The target was N-formylglutamate amidohydrolase from Ignavibacteriota, or possibly one domain of it.

Target sequence: MIKLIFTCEHGGNQIPEEFKELFTPYKTLLNSHRGYDVGILDVFKKFTNEFDSEKLFSETSRLLIELNRSPHHKKLFSEITKPLNEETKQYIIDNYYKSYRTDVESKIEKFIKKRNRVIHISFHSFTPELNGKVRNADIGLLYDPQSEQEKEFCKIWKQEIMKLNKELKVRLNYPYLGIADGLTSYLRKKFGYKFYGGIEIEINQKLLKNKSALNQTTQLLIDSFMHVEI

Starting minibinder: DEDEEDEEKAQELYDDYPEDPVILAKLLIENGLPRGVRIFYLVWKDMKEDNDDYDEEVDDLFAQFAKENGEDFDDFFDF

Structure prediction before any mutation:
Amino acid sequence: MIKLIFTCEHGGNQIPEEFKELFTPYKTLLNSHRGYDVGILDVFKKFTNEFDSEKLFSETSRLLIELNRSPHHKKLFSEITKPLNEETKQYIIDNYYKSYRTDVESKIEKFIKKRNRVIHISFHSFTPELNGKVRNADIGLLYDPQSEQEKEFCKIWKQEIMKLNKELKVRLNYPYLGIADGLTSYLRKKFGYKFYGGIEIEINQKLLKNKSALNQTTQLLIDSFMHVEI
Amino acid sequence: DEDEEDEEKAQELYDDYPEDPVILAKLLIENGLPRGVRIFYLVWKDMKEDNDDYDEEVDDLFAQFAKENGEDFDDFFDF
């Protein structure tokens, strides 16, 4: 049997009360694409409400700690939290990082122990322009080409999206690579390719600028996903 | 083991240069990461089939790297 799990690592820009003073000078940064994936939580909640699935999200800012990176990654902590002492960094790991990652991992493990296959979709959004470079895509589907099931899933979903709107530019492994360090790469390594398939969907924030655009984009994703055979 | 260390180093490069396939290919090759190069070739092949941002320089780099490692192209990338 196939089980769905949906996650959203960068759903909000909240800072825990115990760290709010540290972030006082950074309110503008927290409200930017540096602080969270703008618009994505609303898409996530509306999308996942339409399907029988496990779902998890975090509203803790990625500037506190990056949930979509390994514990050894040089950018696990932002420039704001990297200077903190090791005891405080360990506290952040134990209370904000491990709790989220362990919850996702445990839900997947329970399905796999019952001999289910798991399809995991992590929801993200990306800024239309970064470092002076315009990103030439509306939607990105990020996967590991070593997984035939992830590759086929993404190719089919792209086709279904384009059937509903030929004008959307859907790219595979853009603007980021599905093989880069991250939650899906970690879970593939832990569970292997037989029982686990994980992809990231990246939505250009230009499609999420206002409520009408966000709702149209979300409905298109819902309608296209219903036609992806799993 | 050597393949796991290769893959971990490659993952850092994938994260740092996700939009620059020529630069990424060159860095993987310069760092001597045959496993990372093989995996990125699979991504590149899919990118080439899927969009118009094809760059023949990247294809040449893959061919040269396989040759420098003493293997036929097809054997090196059929893993």

All structures and binding effects here were computed, and would need experiments to confirm them.

## Variant 1: p.Tyr14Lys

Tyr14, in the binder's first helix, rested against target Leu177, Ile179 and Ala180. There was reason to expect that p.Tyr14Lys made binding much weaker. No reliable bound structure emerged, perhaps because charged lysine made a poor cover for this hydrophobic patch.

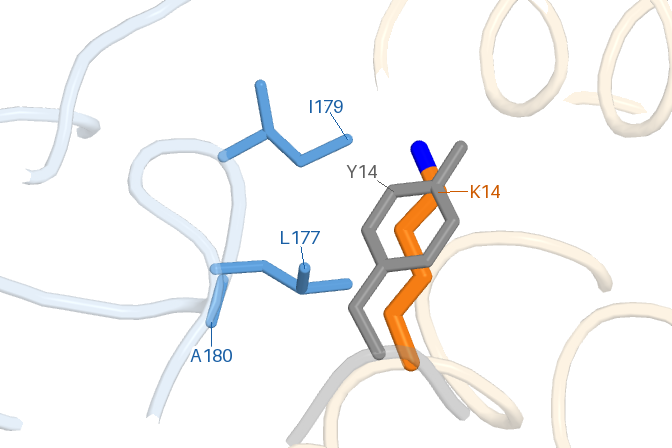
The p.Tyr14Lys change beside target Leu177, Ile179 and Ala180, with the old side chain gray, the new one orange and target residues blue. The close-ups each come from a single predicted structure, whose polar contacts are dashed; a bond that most other predictions lack is treated as absent in the text.

## Variant 2: p.Asp46Trp

Asp46, in the binder's third helix, hydrogen-bonded to target Tyr143 and formed a salt bridge with target Lys151. Set against the parent sequence, p.Asp46Trp was far inferior in predicted binding. Its placement was uncertain, and the bulky ring probably could not replace the carboxylate's polar interactions.

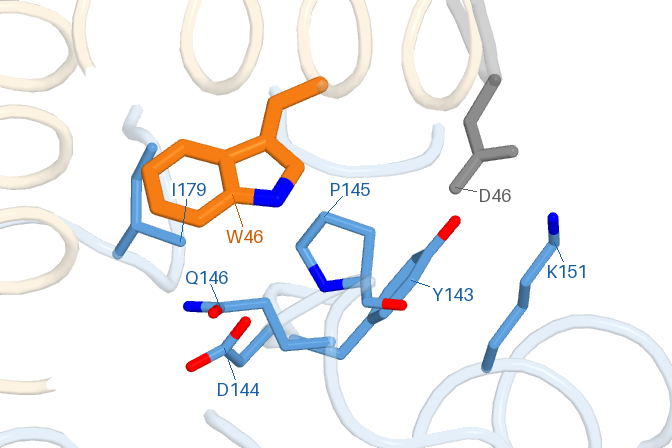
The p.Asp46Trp change, overlaid on the parent's pose, near target Tyr143 and Lys151.

## Variant 3: p.Ile39Met + p.Val43Pro

On the same helix, Ile39 touched target Gln146 and Ile179, while Val43 touched target Pro145, Asn173 and Ile179. Under p.Ile39Met + p.Val43Pro, computed affinity fell sharply, leaving no convincing complex. Proline may have disrupted the helix, though neither change was tested alone.

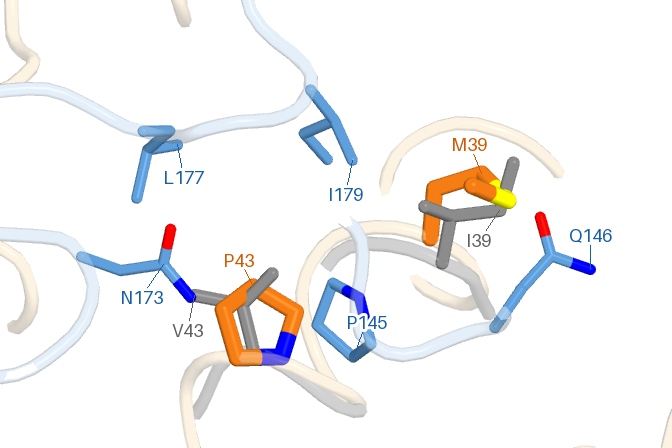
The p.Ile39Met + p.Val43Pro changes near target Pro145, Gln146 and Ile179.

## Variant 4: p.Glu19Arg + p.Leu42Phe

Binder loop residue Glu19 paired with target Arg135 and touched target Pro175; binder Leu42 lay against target Pro145. With p.Glu19Arg + p.Leu42Phe in place, predicted engagement was far worse than the parent's. Charge repulsion or crowding could have been responsible, but there was no dependable structure to consult.

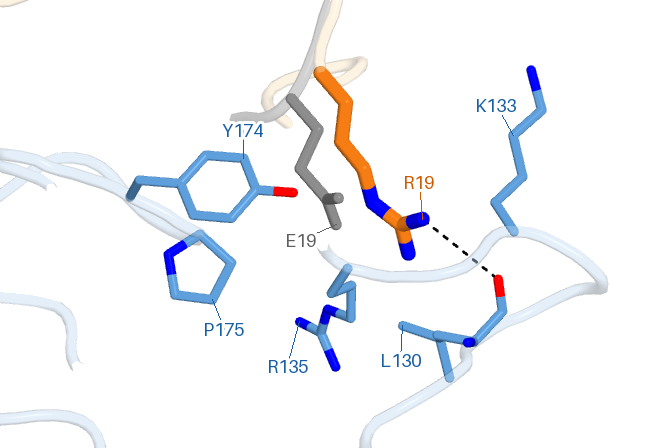
The p.Glu19Arg change near target Lys133, Arg135 and Pro175.

## Variant 5: p.Ile39Phe

Here only binder Ile39, the neighbor of target Gln146 and Ile179, was replaced. The p.Ile39Phe change was expected to weaken binding greatly. The binder found no clear position, possibly because the site could not accommodate a rigid ring.

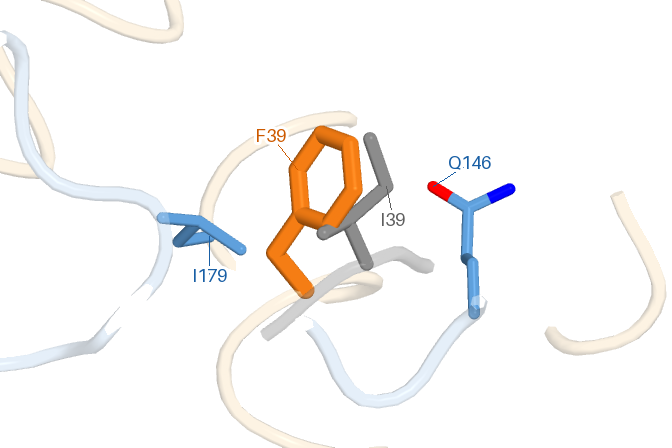
The p.Ile39Phe change beside target Gln146 and Ile179.

## Variant 6: p.Gln11Leu + p.Asp46Tyr

Binder Gln11 hydrogen-bonded to the backbone of target Ile179, and binder Asp46 held target Tyr143 and Lys151. Compared with the parent sequence, p.Gln11Leu + p.Asp46Tyr showed far inferior modelled binding. No trustworthy complex resulted, and losing either set of polar contacts might have mattered.

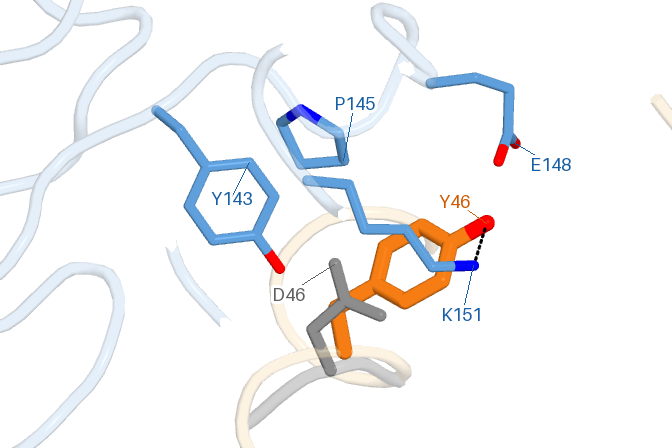
The p.Asp46Tyr change near target Tyr143, Glu148 and Lys151.

## Variant 7: p.Asp46Tyr

This variant replaced only binder Asp46, the partner of target Tyr143 and Lys151. Under p.Asp46Tyr, predicted affinity dropped steeply. Tyrosine alone was thus enough to leave the binding mode unresolved, as tryptophan had been, suggesting that the site preferred a small acid to an aromatic ring.

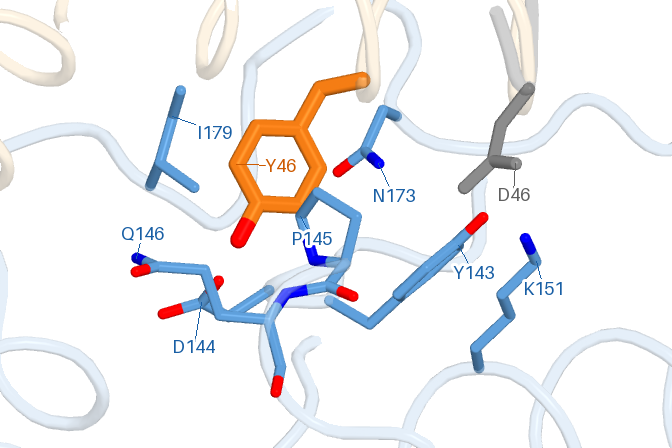
The p.Asp46Tyr change, overlaid on the parent's pose, near target Tyr143, Pro145 and Lys151.

## Variant 8: p.Pro18Trp

Pro18, in the binder's loop, leaned on target Tyr176. With p.Pro18Trp in place, the target was predicted to be engaged less well. Tryptophan also reached target Leu177, but binder Arg35 lost its hydrogen bond to target Gln146, and binder Asp15 approached the likewise negative target Asp181. The extra bulk may have disturbed the wider fit.

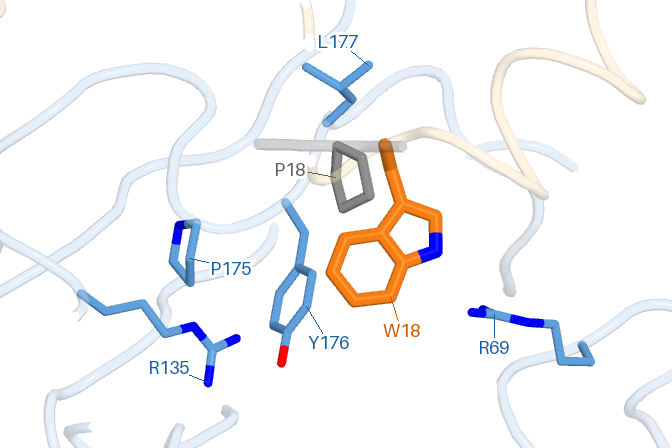
The p.Pro18Trp change beside target Tyr176 and Leu177.

## Variant 9: p.Glu19Arg + p.Asp50Ser

Binder Glu19 and Asp50 formed salt bridges with target Arg135 and Lys158, respectively. There was reason to expect weaker binding from p.Glu19Arg + p.Asp50Ser. The arginine hydrogen-bonded to the backbone of target Val134, while the serine made no lasting contact, probably a poor exchange for the charge pairs.

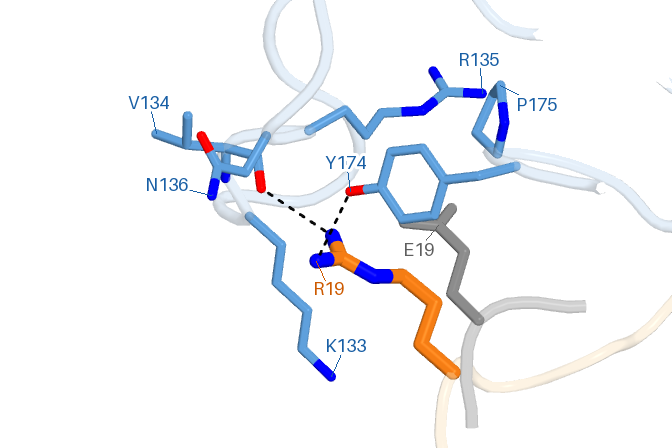
The p.Glu19Arg change near target Val134 and Arg135.

## Variant 10: p.Met47Arg

Met47, in the binder's third helix, only grazed target Leu172. Set against the parent sequence, p.Met47Arg was superior in predicted binding. Arginine hydrogen-bonded to the backbone of target Asn173, plausibly putting an underused position to work. This variant became the parent sequence.

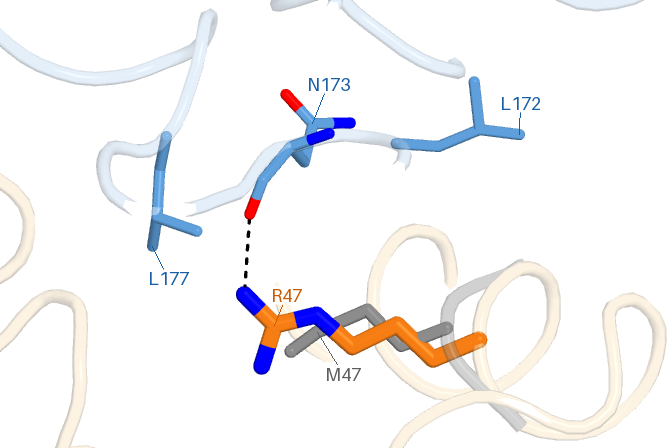
The p.Met47Arg change beside target Leu172 and Asn173.

## Variant 11: p.Asp50Glu

Binder Asp50 still paired with target Lys158. Under p.Asp50Glu, modelled affinity moved far downward. Glutamate paired with target Lys155 and touched target Leu172, while the binder shifted and its Tyr14 left target Ile179 and Ala180. The charge was unchanged, so the added length seemed to be the problem.

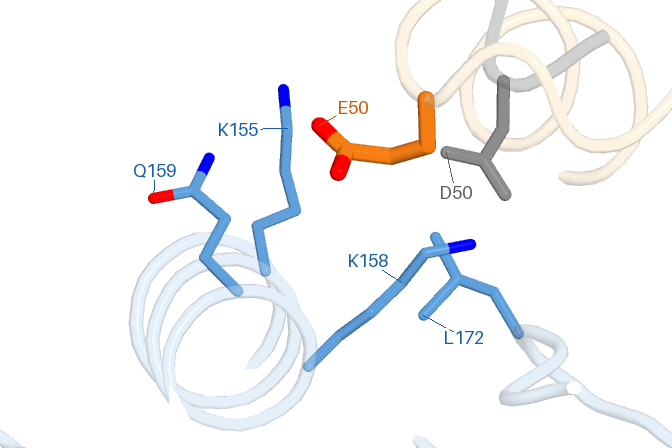
The p.Asp50Glu change among target Lys155, Lys158 and Leu172.

## Variant 12: p.Gln11Glu

In the current parent, binder Gln11 lay against target Ala180 and Asp181. With p.Gln11Glu in place, predicted engagement improved. Glutamate kept those contacts, adding a salt bridge to target Lys189 and a backbone-to-backbone hydrogen bond with target Asp181. These gains apparently outweighed the neighboring acid's repulsion, and the change was carried forward.

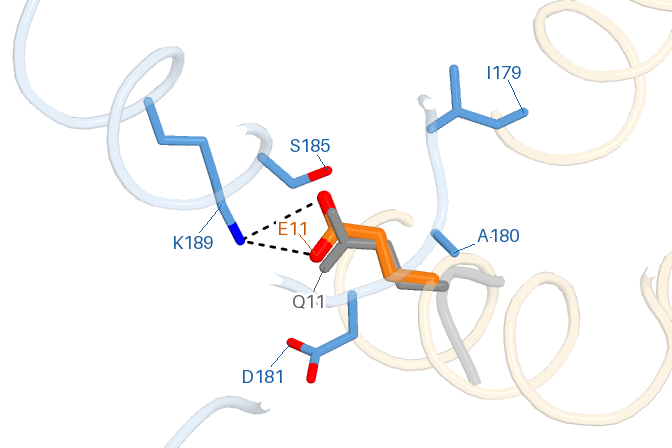
The p.Gln11Glu change near target Ala180, Asp181 and Lys189.

## Variant 13: p.Leu24Trp + p.Arg35Tyr

Leu24, in the binder's second helix, just brushed target Leu177, and binder Arg35 hydrogen-bonded to target Gln146. Together, p.Leu24Trp + p.Arg35Tyr were expected to make binding much weaker. Tryptophan settled against that leucine and tyrosine kept the hydrogen bond, but binder Pro18 and Asp20 lost target Tyr176 and Lys133, respectively. Either change may have unsettled the loop.

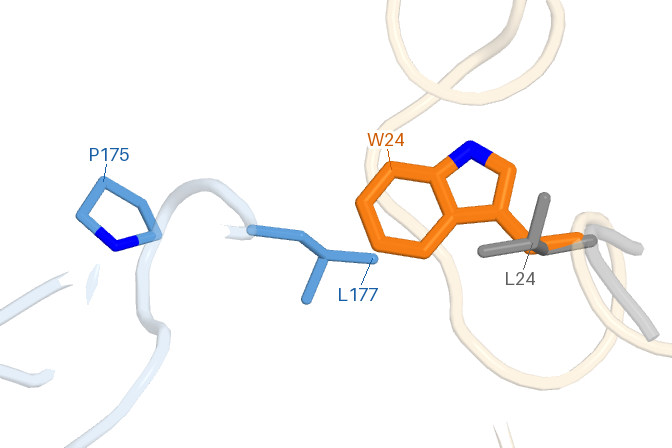
The p.Leu24Trp change near target Pro175 and Leu177.

## Variant 14: p.Glu12Ile + p.Pro18Ala

Binder Glu12 touched target His73, and binder Pro18 touched target Tyr176. Against the parent sequence, p.Glu12Ile + p.Pro18Ala had superior computed binding, and both changes were kept. The old contacts survived, and alanine also reached target Leu177. Farther away, binder Asn51 bonded to the backbone of target Leu172, and binder Asp50 moved its salt bridge from target Lys158 to Lys155. The whole binder may have seated better, though neither change could be credited alone.

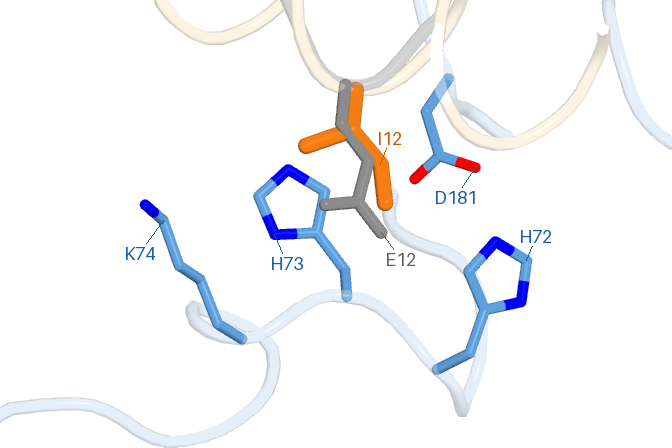
The p.Glu12Ile change near target His72, His73 and Lys74.

## Variant 15: p.Ile12Leu + p.Ala18Ile

Binder Ile12 sat on target His73, and binder Ala18 on target Tyr176 and Leu177. Under p.Ile12Leu + p.Ala18Ile, predicted affinity declined. Both positions kept their partners, and leucine added target His72 and Asp181. However, binder Asp20 lost its salt bridge to target Lys133, and binder Arg47 its bond to target Asn173. Extra packing seemingly came at the expense of polar contacts.

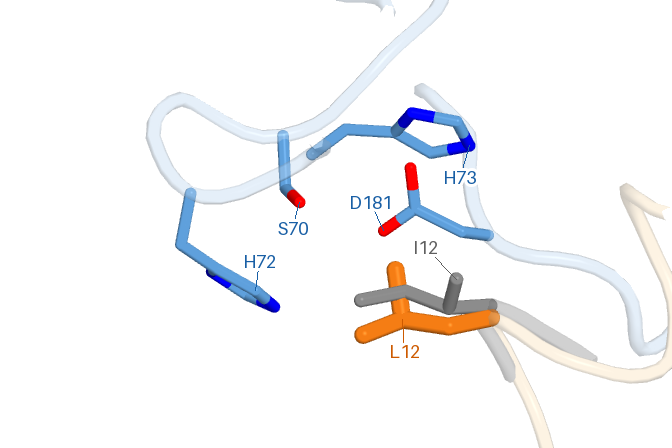
The p.Ile12Leu change near target His72, His73 and Asp181.

## Variant 16: p.Glu11Asn + p.Tyr14Ile

Binder Glu11 held target Asp181 and Lys189, while binder Tyr14 covered target Ile179 and Ala180. With p.Glu11Asn + p.Tyr14Ile in place, modelled engagement was far worse. Isoleucine retained the hydrophobic contacts, but asparagine had no consistent partner, and binder Asp15 lost its salt bridge to target Arg69. The pair probably loosened the first helix's grip.

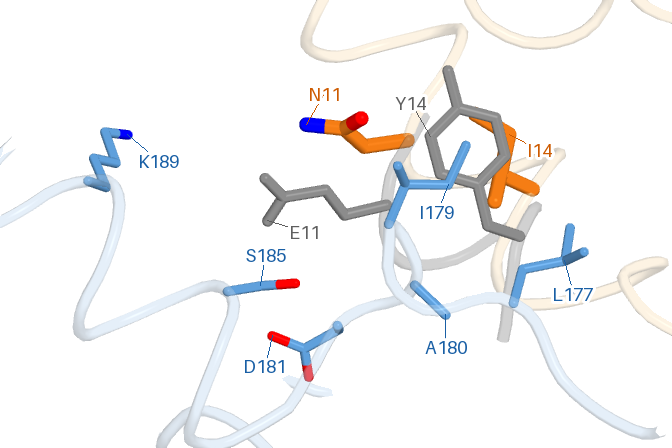
The p.Glu11Asn + p.Tyr14Ile changes near target Ile179, Ala180, Asp181 and Lys189.

## Variant 17: p.Glu8Arg + p.Arg47Gln

Binder Glu8 touched target His72, and binder Arg47 bonded to the backbone of target Asn173, close to the positive target Arg171. There was reason to expect that p.Glu8Arg + p.Arg47Gln left binding about the same. The new arginine kept the histidine contact, and glutamine bonded to the backbones of target Leu172 and Asn173. Hydrogen bonding may therefore have mattered more than charge at binder position 47. Neither change was adopted.

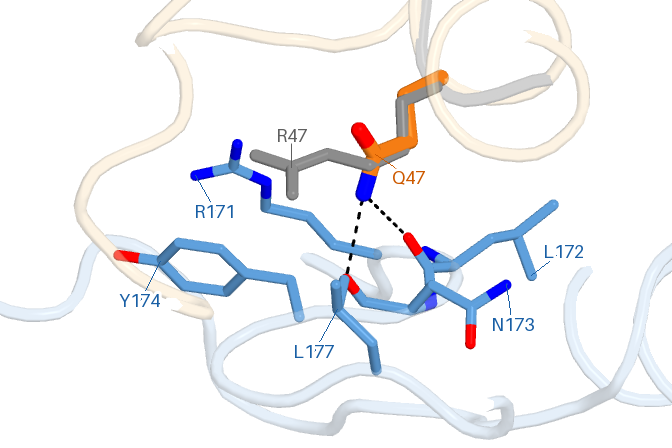
The p.Arg47Gln change beside target Arg171, Leu172 and Asn173.

## What the predictions favored

The best design was variant 14, carrying p.Gln11Glu + p.Glu12Ile + p.Pro18Ala + p.Met47Arg. It had a confidently modelled interface and far better predicted binding than the starting minibinder.

Final sequence: DEDEEDEEKAEILYDDYAEDPVILAKLLIENGLPRGVRIFYLVWKDRKEDNDDYDEEVDDLFAQFAKENGEDFDDFFDF

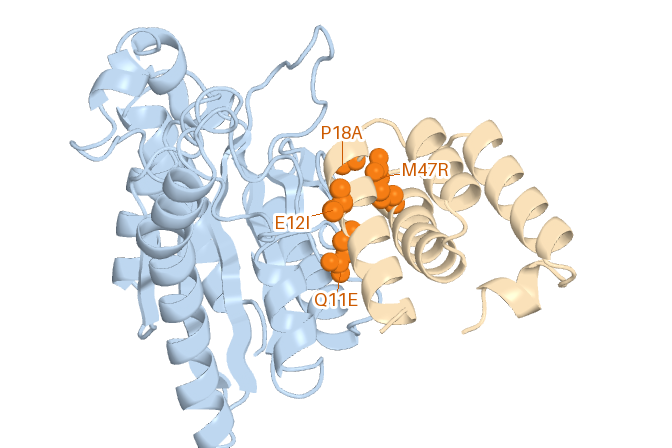
The final complex, with the target pale blue, the binder pale orange and the changed side chains as orange spheres.

The predictions favored a hydrophobic center surrounded by acids. Binder Tyr14, Ile39, Phe40, Leu42 and Val43 covered the patch formed by target Pro145, Leu177, Ile179 and Ala180. Around it, binder Glu11, Asp15, Glu19, Asp20, Asp46 and Asp50 paired with the target's lysines and arginines. Binder position 47 suited a side chain able to hydrogen-bond to the target's backbone, while isoleucine at 12 and a small alanine at 18 were favored as a pair.

The clearest things to avoid in the binder were lysine at 14, aromatic rings at 39 or 46, tryptophan at 18 and a longer acid at 50. Combinations that reversed the charge at 19, put proline in the third helix or placed aromatics at 24 and 35 also fared poorly. A new local contact was seldom enough to improve predicted binding when established contacts elsewhere gave way.